# Substitutions in a minibinder against a cystatin domain-containing protein

Our target was a cystatin domain-containing protein from Fabeae.

Target sequence: MKFQSLILLLLISLASATMNQATPPDDWTPIKNISDPTVIAIARFAVSEYNDQNGAKLEFEKLIKGESQLLPRMETQTYRLTLSAKDGSSSNNYDAVVLDTMSKYSWKLISFKRV

Starting binder: SNDDVEELLRELNRLYREQFIAFMTAISEVEAAIARARERGAPPEEIETLERVLATLEAAHTAFKQEHRRQYDELMAQQ

Here is the predicted structure of the unmutated complex.
């Protein structure tokens, strides 16, 4: 019993280590569907928060591309988004980083920069 | 208790996130309708009606964000 249980535990540990190597915590994954309503909402959240924090009036136009990084053990997902928004009559591109703390249902704007 | 407040904060945030997505989806649909109407040369009355719908949605969303922040801050003050 105990010897067989130790062997089983070692096999489970090896499978877990292999799984961790296949999906490292810092791996950034391209967002395949940039038309996904949830991802668009996160992009719009970034513009809305930037405006609120800076007294700005950017108008979201579109999401151009993005990447996400999932940390399942932390229940967090980070988004790095490139989006376009109007600043008056000029259209500009911006890079935004948004943290999704999924266990708290909380989005937080981490950075927002004109590119 | 702090556990009770934490659960209320999670539920408040969950509702906020769901409604934020719904607002942004509706706003995006109206924005697209305005863009299509402009491209086809729609009458000014049609565009003005759509712009009033958009303004109403944006005002409602602004009011919703302000109420969520107020409720969140009120709950945070209990910790």

Every structure and every verdict on binding here came from prediction, and none from measurement.

## Trial 1: R14K and R17Q

With R14K and R17Q, affinity was predicted to increase over the starting design. On the binder's first helix, Lys14 rested against target Tyr105, as the arginine had. Gln17 gave up Arg17's salt bridge to target Asp100, but stayed against target Tyr105 and Trp107 and added a hydrogen bond to the Tyr105 backbone. Binder Phe20 also gained contact with target Arg44.

A backbone hydrogen bond may have been worth more here than a charge pair, though neither substitution was tested alone. We carried both forward as the baseline.

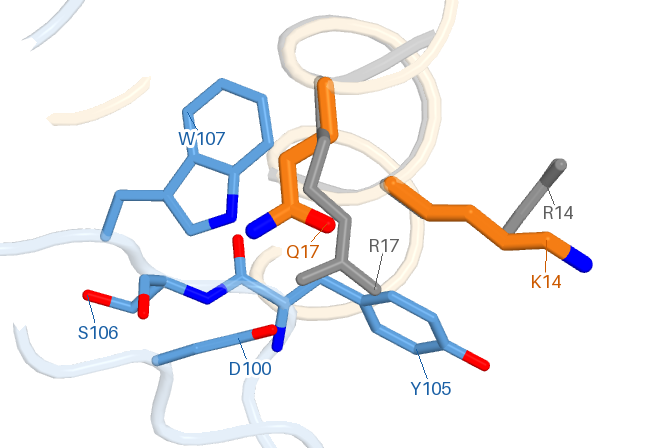
R17Q and R14K beside target Asp100, Tyr105 and Trp107, with old side chains gray, new ones orange and target residues blue. In every panel, a dashed line is a polar contact in that particular model; the discussion ignores those that don't recur across predictions.

## Trial 2: N13D and T25I

The variant with N13D and T25I was modelled as sharply affinity-lowering. In the baseline, binder Asn13 hydrogen-bonded to the backbone of target Lys104 and lay against Tyr105, while Thr25, farther along the first helix, only grazed target Pro37. The variant could not be placed reliably on the target. Aspartate lacks asparagine's hydrogen-bond donor, which offered one possible reason, although the isoleucine may also have contributed.

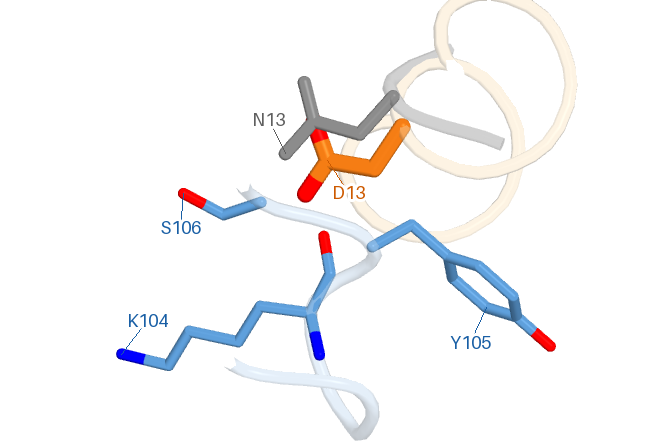
N13D overlaid on the baseline pose, near target Lys104, Tyr105 and Ser106.

## Trial 3: R10Y, F20V and I21H

Predicted affinity for the R10Y, F20V and I21H variant fell far below the baseline, and no dependable binding arrangement emerged. Binder Arg10 had only skimmed target Ser103 through Tyr105. But consider the middle of the first helix: Phe20 had nestled against target Ala41, Arg44, Phe45 and Trp107, and Ile21 against target Thr38, Ala41 and Trp107. Shrinking one and making the other polar plausibly spoiled the fit to this largely hydrophobic patch.

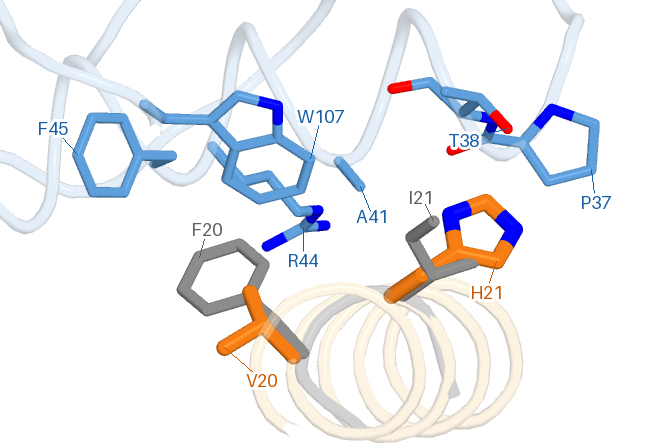
F20V and I21H overlaid on the baseline pose, with target Thr38, Ala41, Arg44, Phe45 and Trp107.

## Trial 4: R10M and T25V

In terms of predicted binding, R10M and T25V made the binder inferior to the baseline. Binder Met10 settled against target Tyr105, where arginine had made only glancing contact, and Val25 brushed target Pro37 just as threonine had. These contacts did not explain the decline.

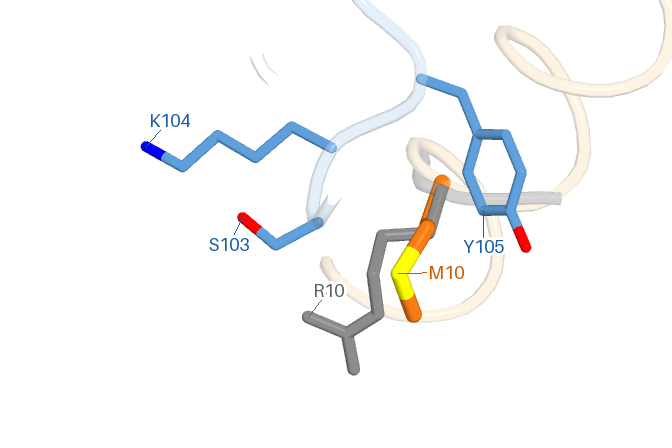
R10M beside target Ser103, Lys104 and Tyr105.

## Trial 5: K14R, F20E and E31W

For K14R, F20E and E31W, the computed verdict was binding greatly weakened relative to the baseline. The variant's position on the target was uncertain, so we had only the old contacts to go on. K14R restored the starting residue beside target Tyr105. F20E put a charge where a ring had covered the hydrophobic patch, and E31W removed a first-helix salt bridge to target Arg44. Either of those last two could have been costly.

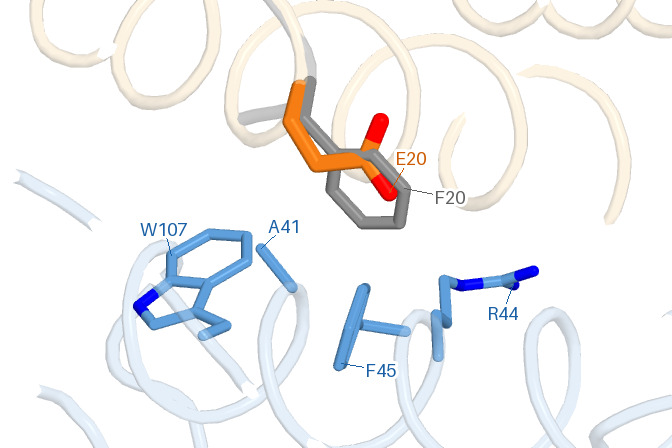
F20E overlaid on the baseline pose, among target Ala41, Arg44, Phe45 and Trp107.

## Trial 6: F20V and I21L

With F20V and I21L, affinity was expected to drop steeply from the baseline. Both binder side chains remained hydrophobic, yet no convincing complex formed in the prediction. This suggested that the patch around target Ala41 and Trp107 needed a particular size and shape too: valine has less reach than phenylalanine, and leucine branches differently from isoleucine.

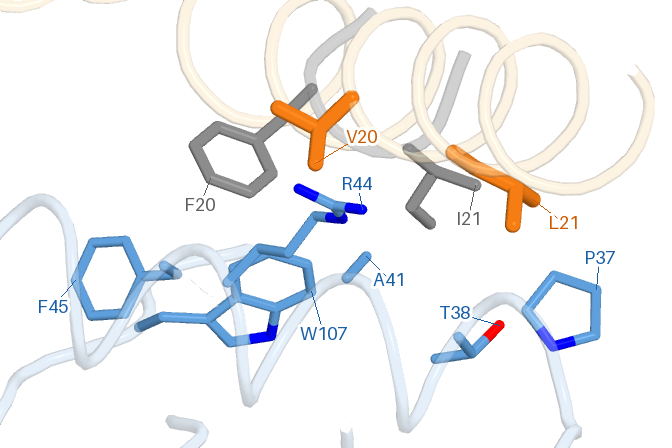
F20V and I21L with target Thr38, Ala41, Arg44, Phe45 and Trp107.

## Trial 7: N13W and Q17Y

The N13W and Q17Y variant was predicted to be strongly affinity-lowering. In the baseline, binder Asn13 and Gln17 hydrogen-bonded to the target backbone at Lys104 and Tyr105, respectively. Bulky aromatic rings probably could not reproduce the close fit of those amides, though the variant's placement was too uncertain to show it.

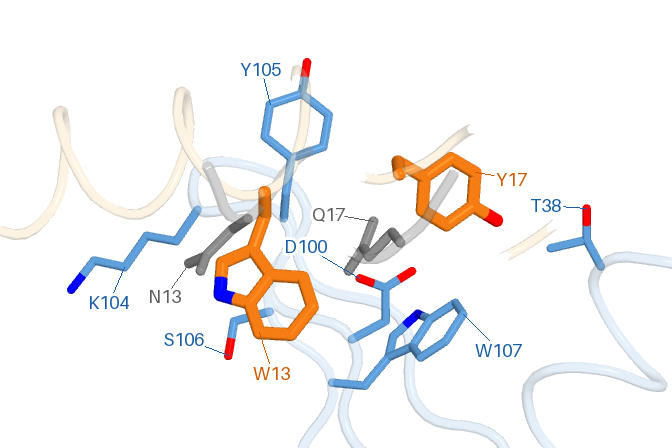
Q17Y and N13W overlaid on the baseline pose, near target Asp100, Lys104, Tyr105 and Trp107.

## Trial 8: E31L and R69V

Predicted affinity for the E31L and R69V variant went down sharply from the baseline, leaving no trustworthy pose. Leucine could not keep binder Glu31's salt bridge to target Arg44, a plausible cost. Arg69, on the binder's second helix, had no consistent target partner, but valine is a poor helix former and may have done indirect harm.

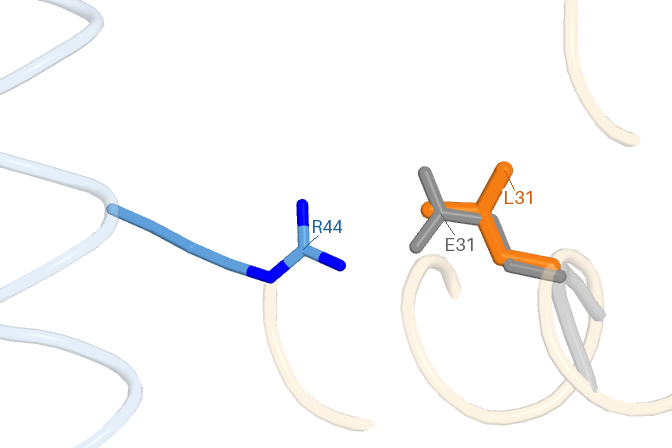
E31L overlaid on the baseline pose, beside target Arg44.

## Trial 9: R10A and N13R

As modelled, R10A and N13R left the binder far inferior to the baseline, with its placement unresolved. Binder Arg10 had only light contacts to lose, whereas Asn13 had held the backbone of target Lys104. Arginine can also donate hydrogen bonds, but it may have been too long for that spot.

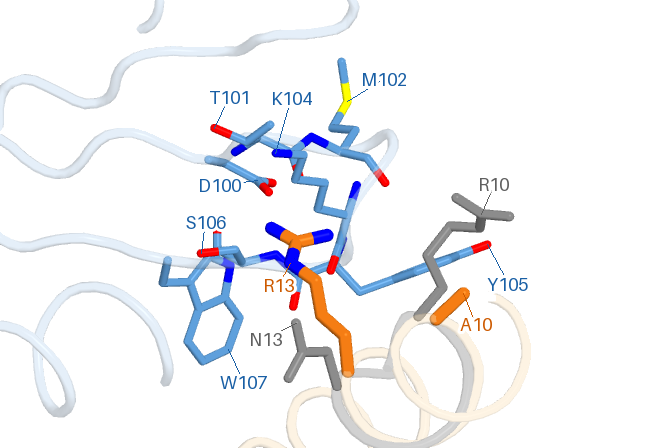
N13R and R10A overlaid on the baseline pose, near target Asp100, Lys104, Tyr105 and Ser106.

## Trial 10: F20K and K65S

For F20K and K65S, the prediction was much weaker binding than the baseline. Binder Phe20 had covered the hydrophobic patch, while Lys65, on the second helix, had made a hydrogen bond to target Ser48 and a salt bridge to target Asp52. Now the binder sat differently, and neither Lys20 nor Ser65 held a lasting contact. Lysine was probably costly to bury, and serine lacked the length and charge for the salt bridge.

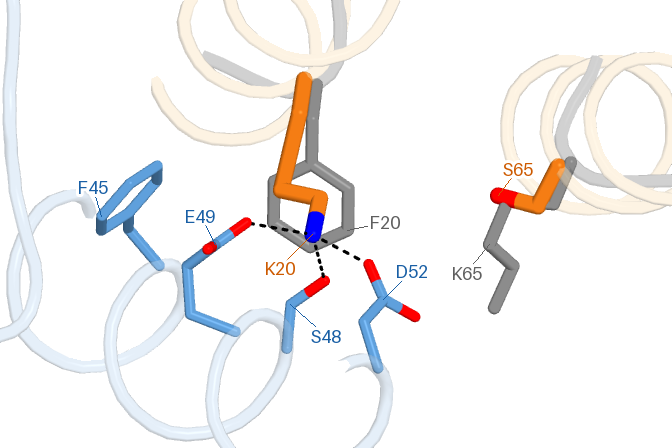
F20K and K65S, with the old binder overlaid on the new pose, near target Phe45, Ser48, Glu49 and Asp52.

## Trial 11: K14L, T25V and I27L

Given K14L, T25V and I27L, affinity was predicted to decrease greatly from the baseline, and the complex could not be modelled with confidence. Binder Lys14 had leaned on target Tyr105, while Thr25 and Ile27 had scarcely reached target Pro37 and Arg44, respectively. Such modest contacts left the size of the loss unexplained.

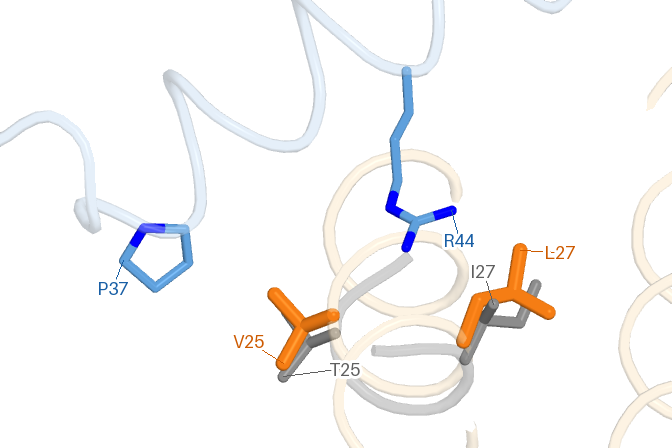
T25V and I27L overlaid on the baseline pose, with target Pro37 and Arg44.

## Trial 12: N13E and R69V

The N13E and R69V variant was computed to be heavily affinity-lowering against the baseline, with no settled position on the target. Glutamate could not donate a hydrogen bond to the backbone of target Lys104. Every replacement of binder Asn13 had now accompanied a large loss, pointing to a need for that small amide. Still, R69V had also appeared in trial 8, so we could not clear it, despite Arg69's lack of a regular partner.

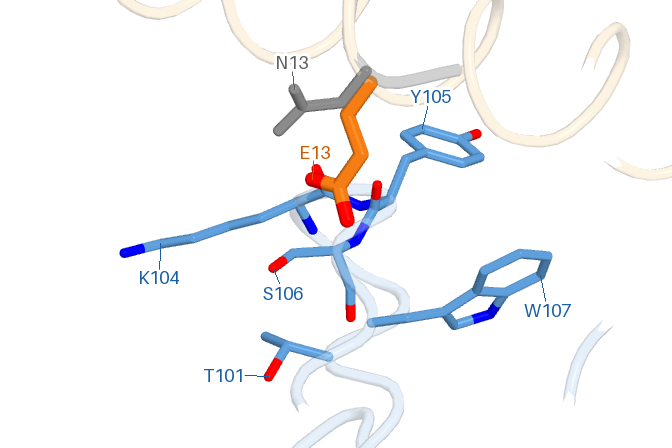
N13E overlaid on the baseline pose, near target Lys104, Tyr105, Ser106 and Trp107.

## Trial 13: R10N and E31D

Predicted affinity for the R10N and E31D variant fell below the baseline. Binder Asn10 skimmed target Ser103, Lys104 and Tyr105 as arginine had, and Asp31 preserved the salt bridge to target Arg44. Both side chains were shorter, but the contacts gave no clear reason for the result.

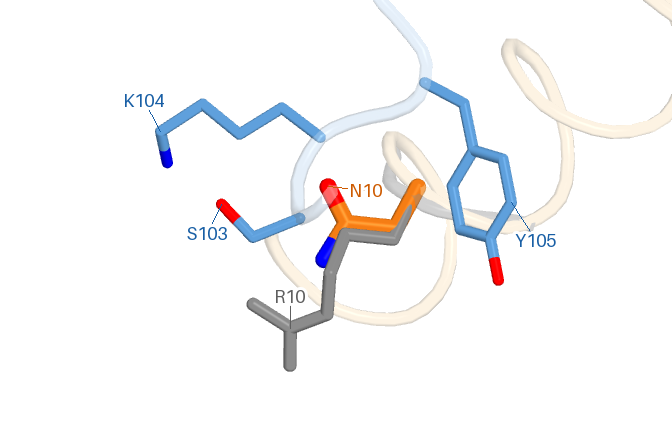
R10N beside target Ser103, Lys104 and Tyr105.

## Trial 14: R10L, K14Y and F20L

In predicted binding, R10L, K14Y and F20L made the binder much poorer than the baseline, and its pose was unreliable. The first two substitutions altered the binder's surface beside target Tyr105. The third removed the ring that had met target Phe45 and Trp107. Valine, glutamate, lysine and now leucine at position 20 had all accompanied large losses, suggesting that the ring mattered, although it was never changed alone.

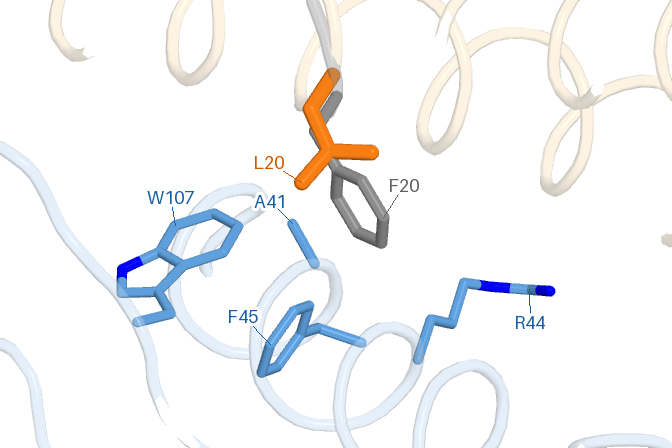
F20L overlaid on the baseline pose, among target Ala41, Arg44, Phe45 and Trp107.

## Trial 15: Q17F and T25L

For Q17F and T25L, the computed call was binding severely weakened relative to the baseline. No well-defined complex emerged. Binder Thr25 had been marginal, but phenylalanine could not replace Gln17's hydrogen bond to the backbone of target Tyr105. As with tyrosine earlier, a ring at position 17 seemed a poor match despite the target's nearby aromatic residues.

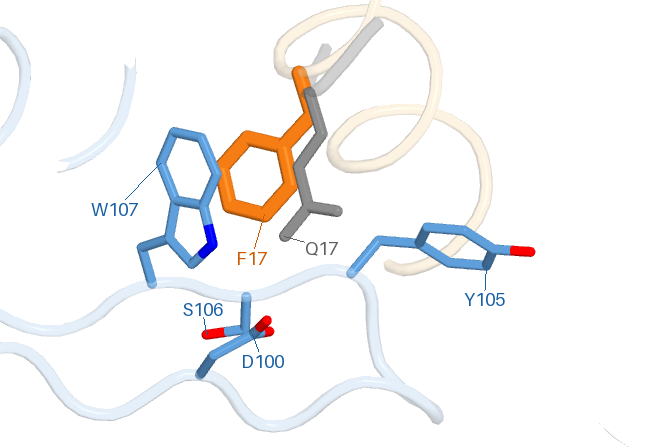
Q17F beside target Asp100, Tyr105, Ser106 and Trp107.

## Trial 16: M24S, S28T and K65R

With M24S, S28T and K65R, affinity was predicted to rise far above the baseline. On the binder's first helix, Met24 had simply lain against target Arg44; the smaller Ser24 hydrogen-bonded to it and fitted against target Ala41. Thr28 also hydrogen-bonded to that arginine, which Ser28 had hardly reached. On the second helix, Arg65 kept the salt bridge to target Asp52 but lost the hydrogen bond to Ser48. Elsewhere, binder Arg10 and Ile27 made firmer contact with target Tyr105 and Arg44, respectively.

Hydroxyl groups can accept hydrogen bonds from arginine, so better pairing with target Arg44 was a likely explanation, though no single substitution could take the credit. We kept all three.

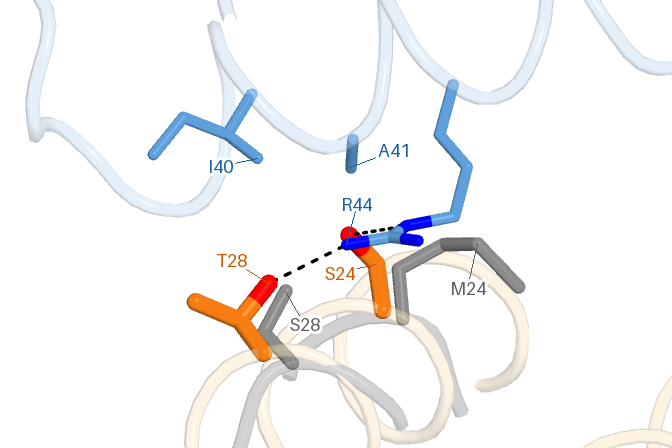
M24S and S28T beside target Ile40, Ala41 and Arg44.

## R14K, R17Q, M24S, S28T and K65R together

The best design combined trials 1 and 16. It was predicted to bind far better than the start, with a confidently modelled interface. There, binder Arg69 formed a salt bridge with target Glu49, while binder Glu31 was no longer among the main contacts.

Final binder: SNDDVEELLRELNKLYQEQFIAFSTAITEVEAAIARARERGAPPEEIETLERVLATLEAAHTAFRQEHRRQYDELMAQQ

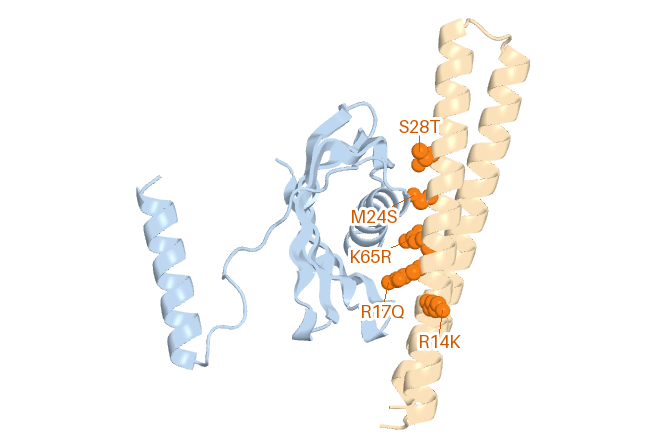
The whole final complex, with the target pale blue, the binder pale orange and side chains that differ from the start as orange spheres.

So what did this target want? Along target Lys104 to Trp107, the predictions favored binder amides, Asn13 and Gln17, that hydrogen-bonded to the backbone, with Arg10 and Lys14 lying against target Tyr105. Over the hydrophobic patch around target Ala41, Phe45 and Trp107, they favored the binder's aromatic Phe20 and branched Ile21. Around target Arg44, they favored small hydroxyl side chains at binder positions 24 and 28, supported by Ile27. Opposite target Asp52 and Glu49, they favored positive charges at binder positions 65 and 69.

The predictions argued against replacing binder Asn13 or Phe20, putting a ring at position 17, or making positions 25 and 31 hydrophobic. Because substitutions always came in groups, each of these preferences remained an inference.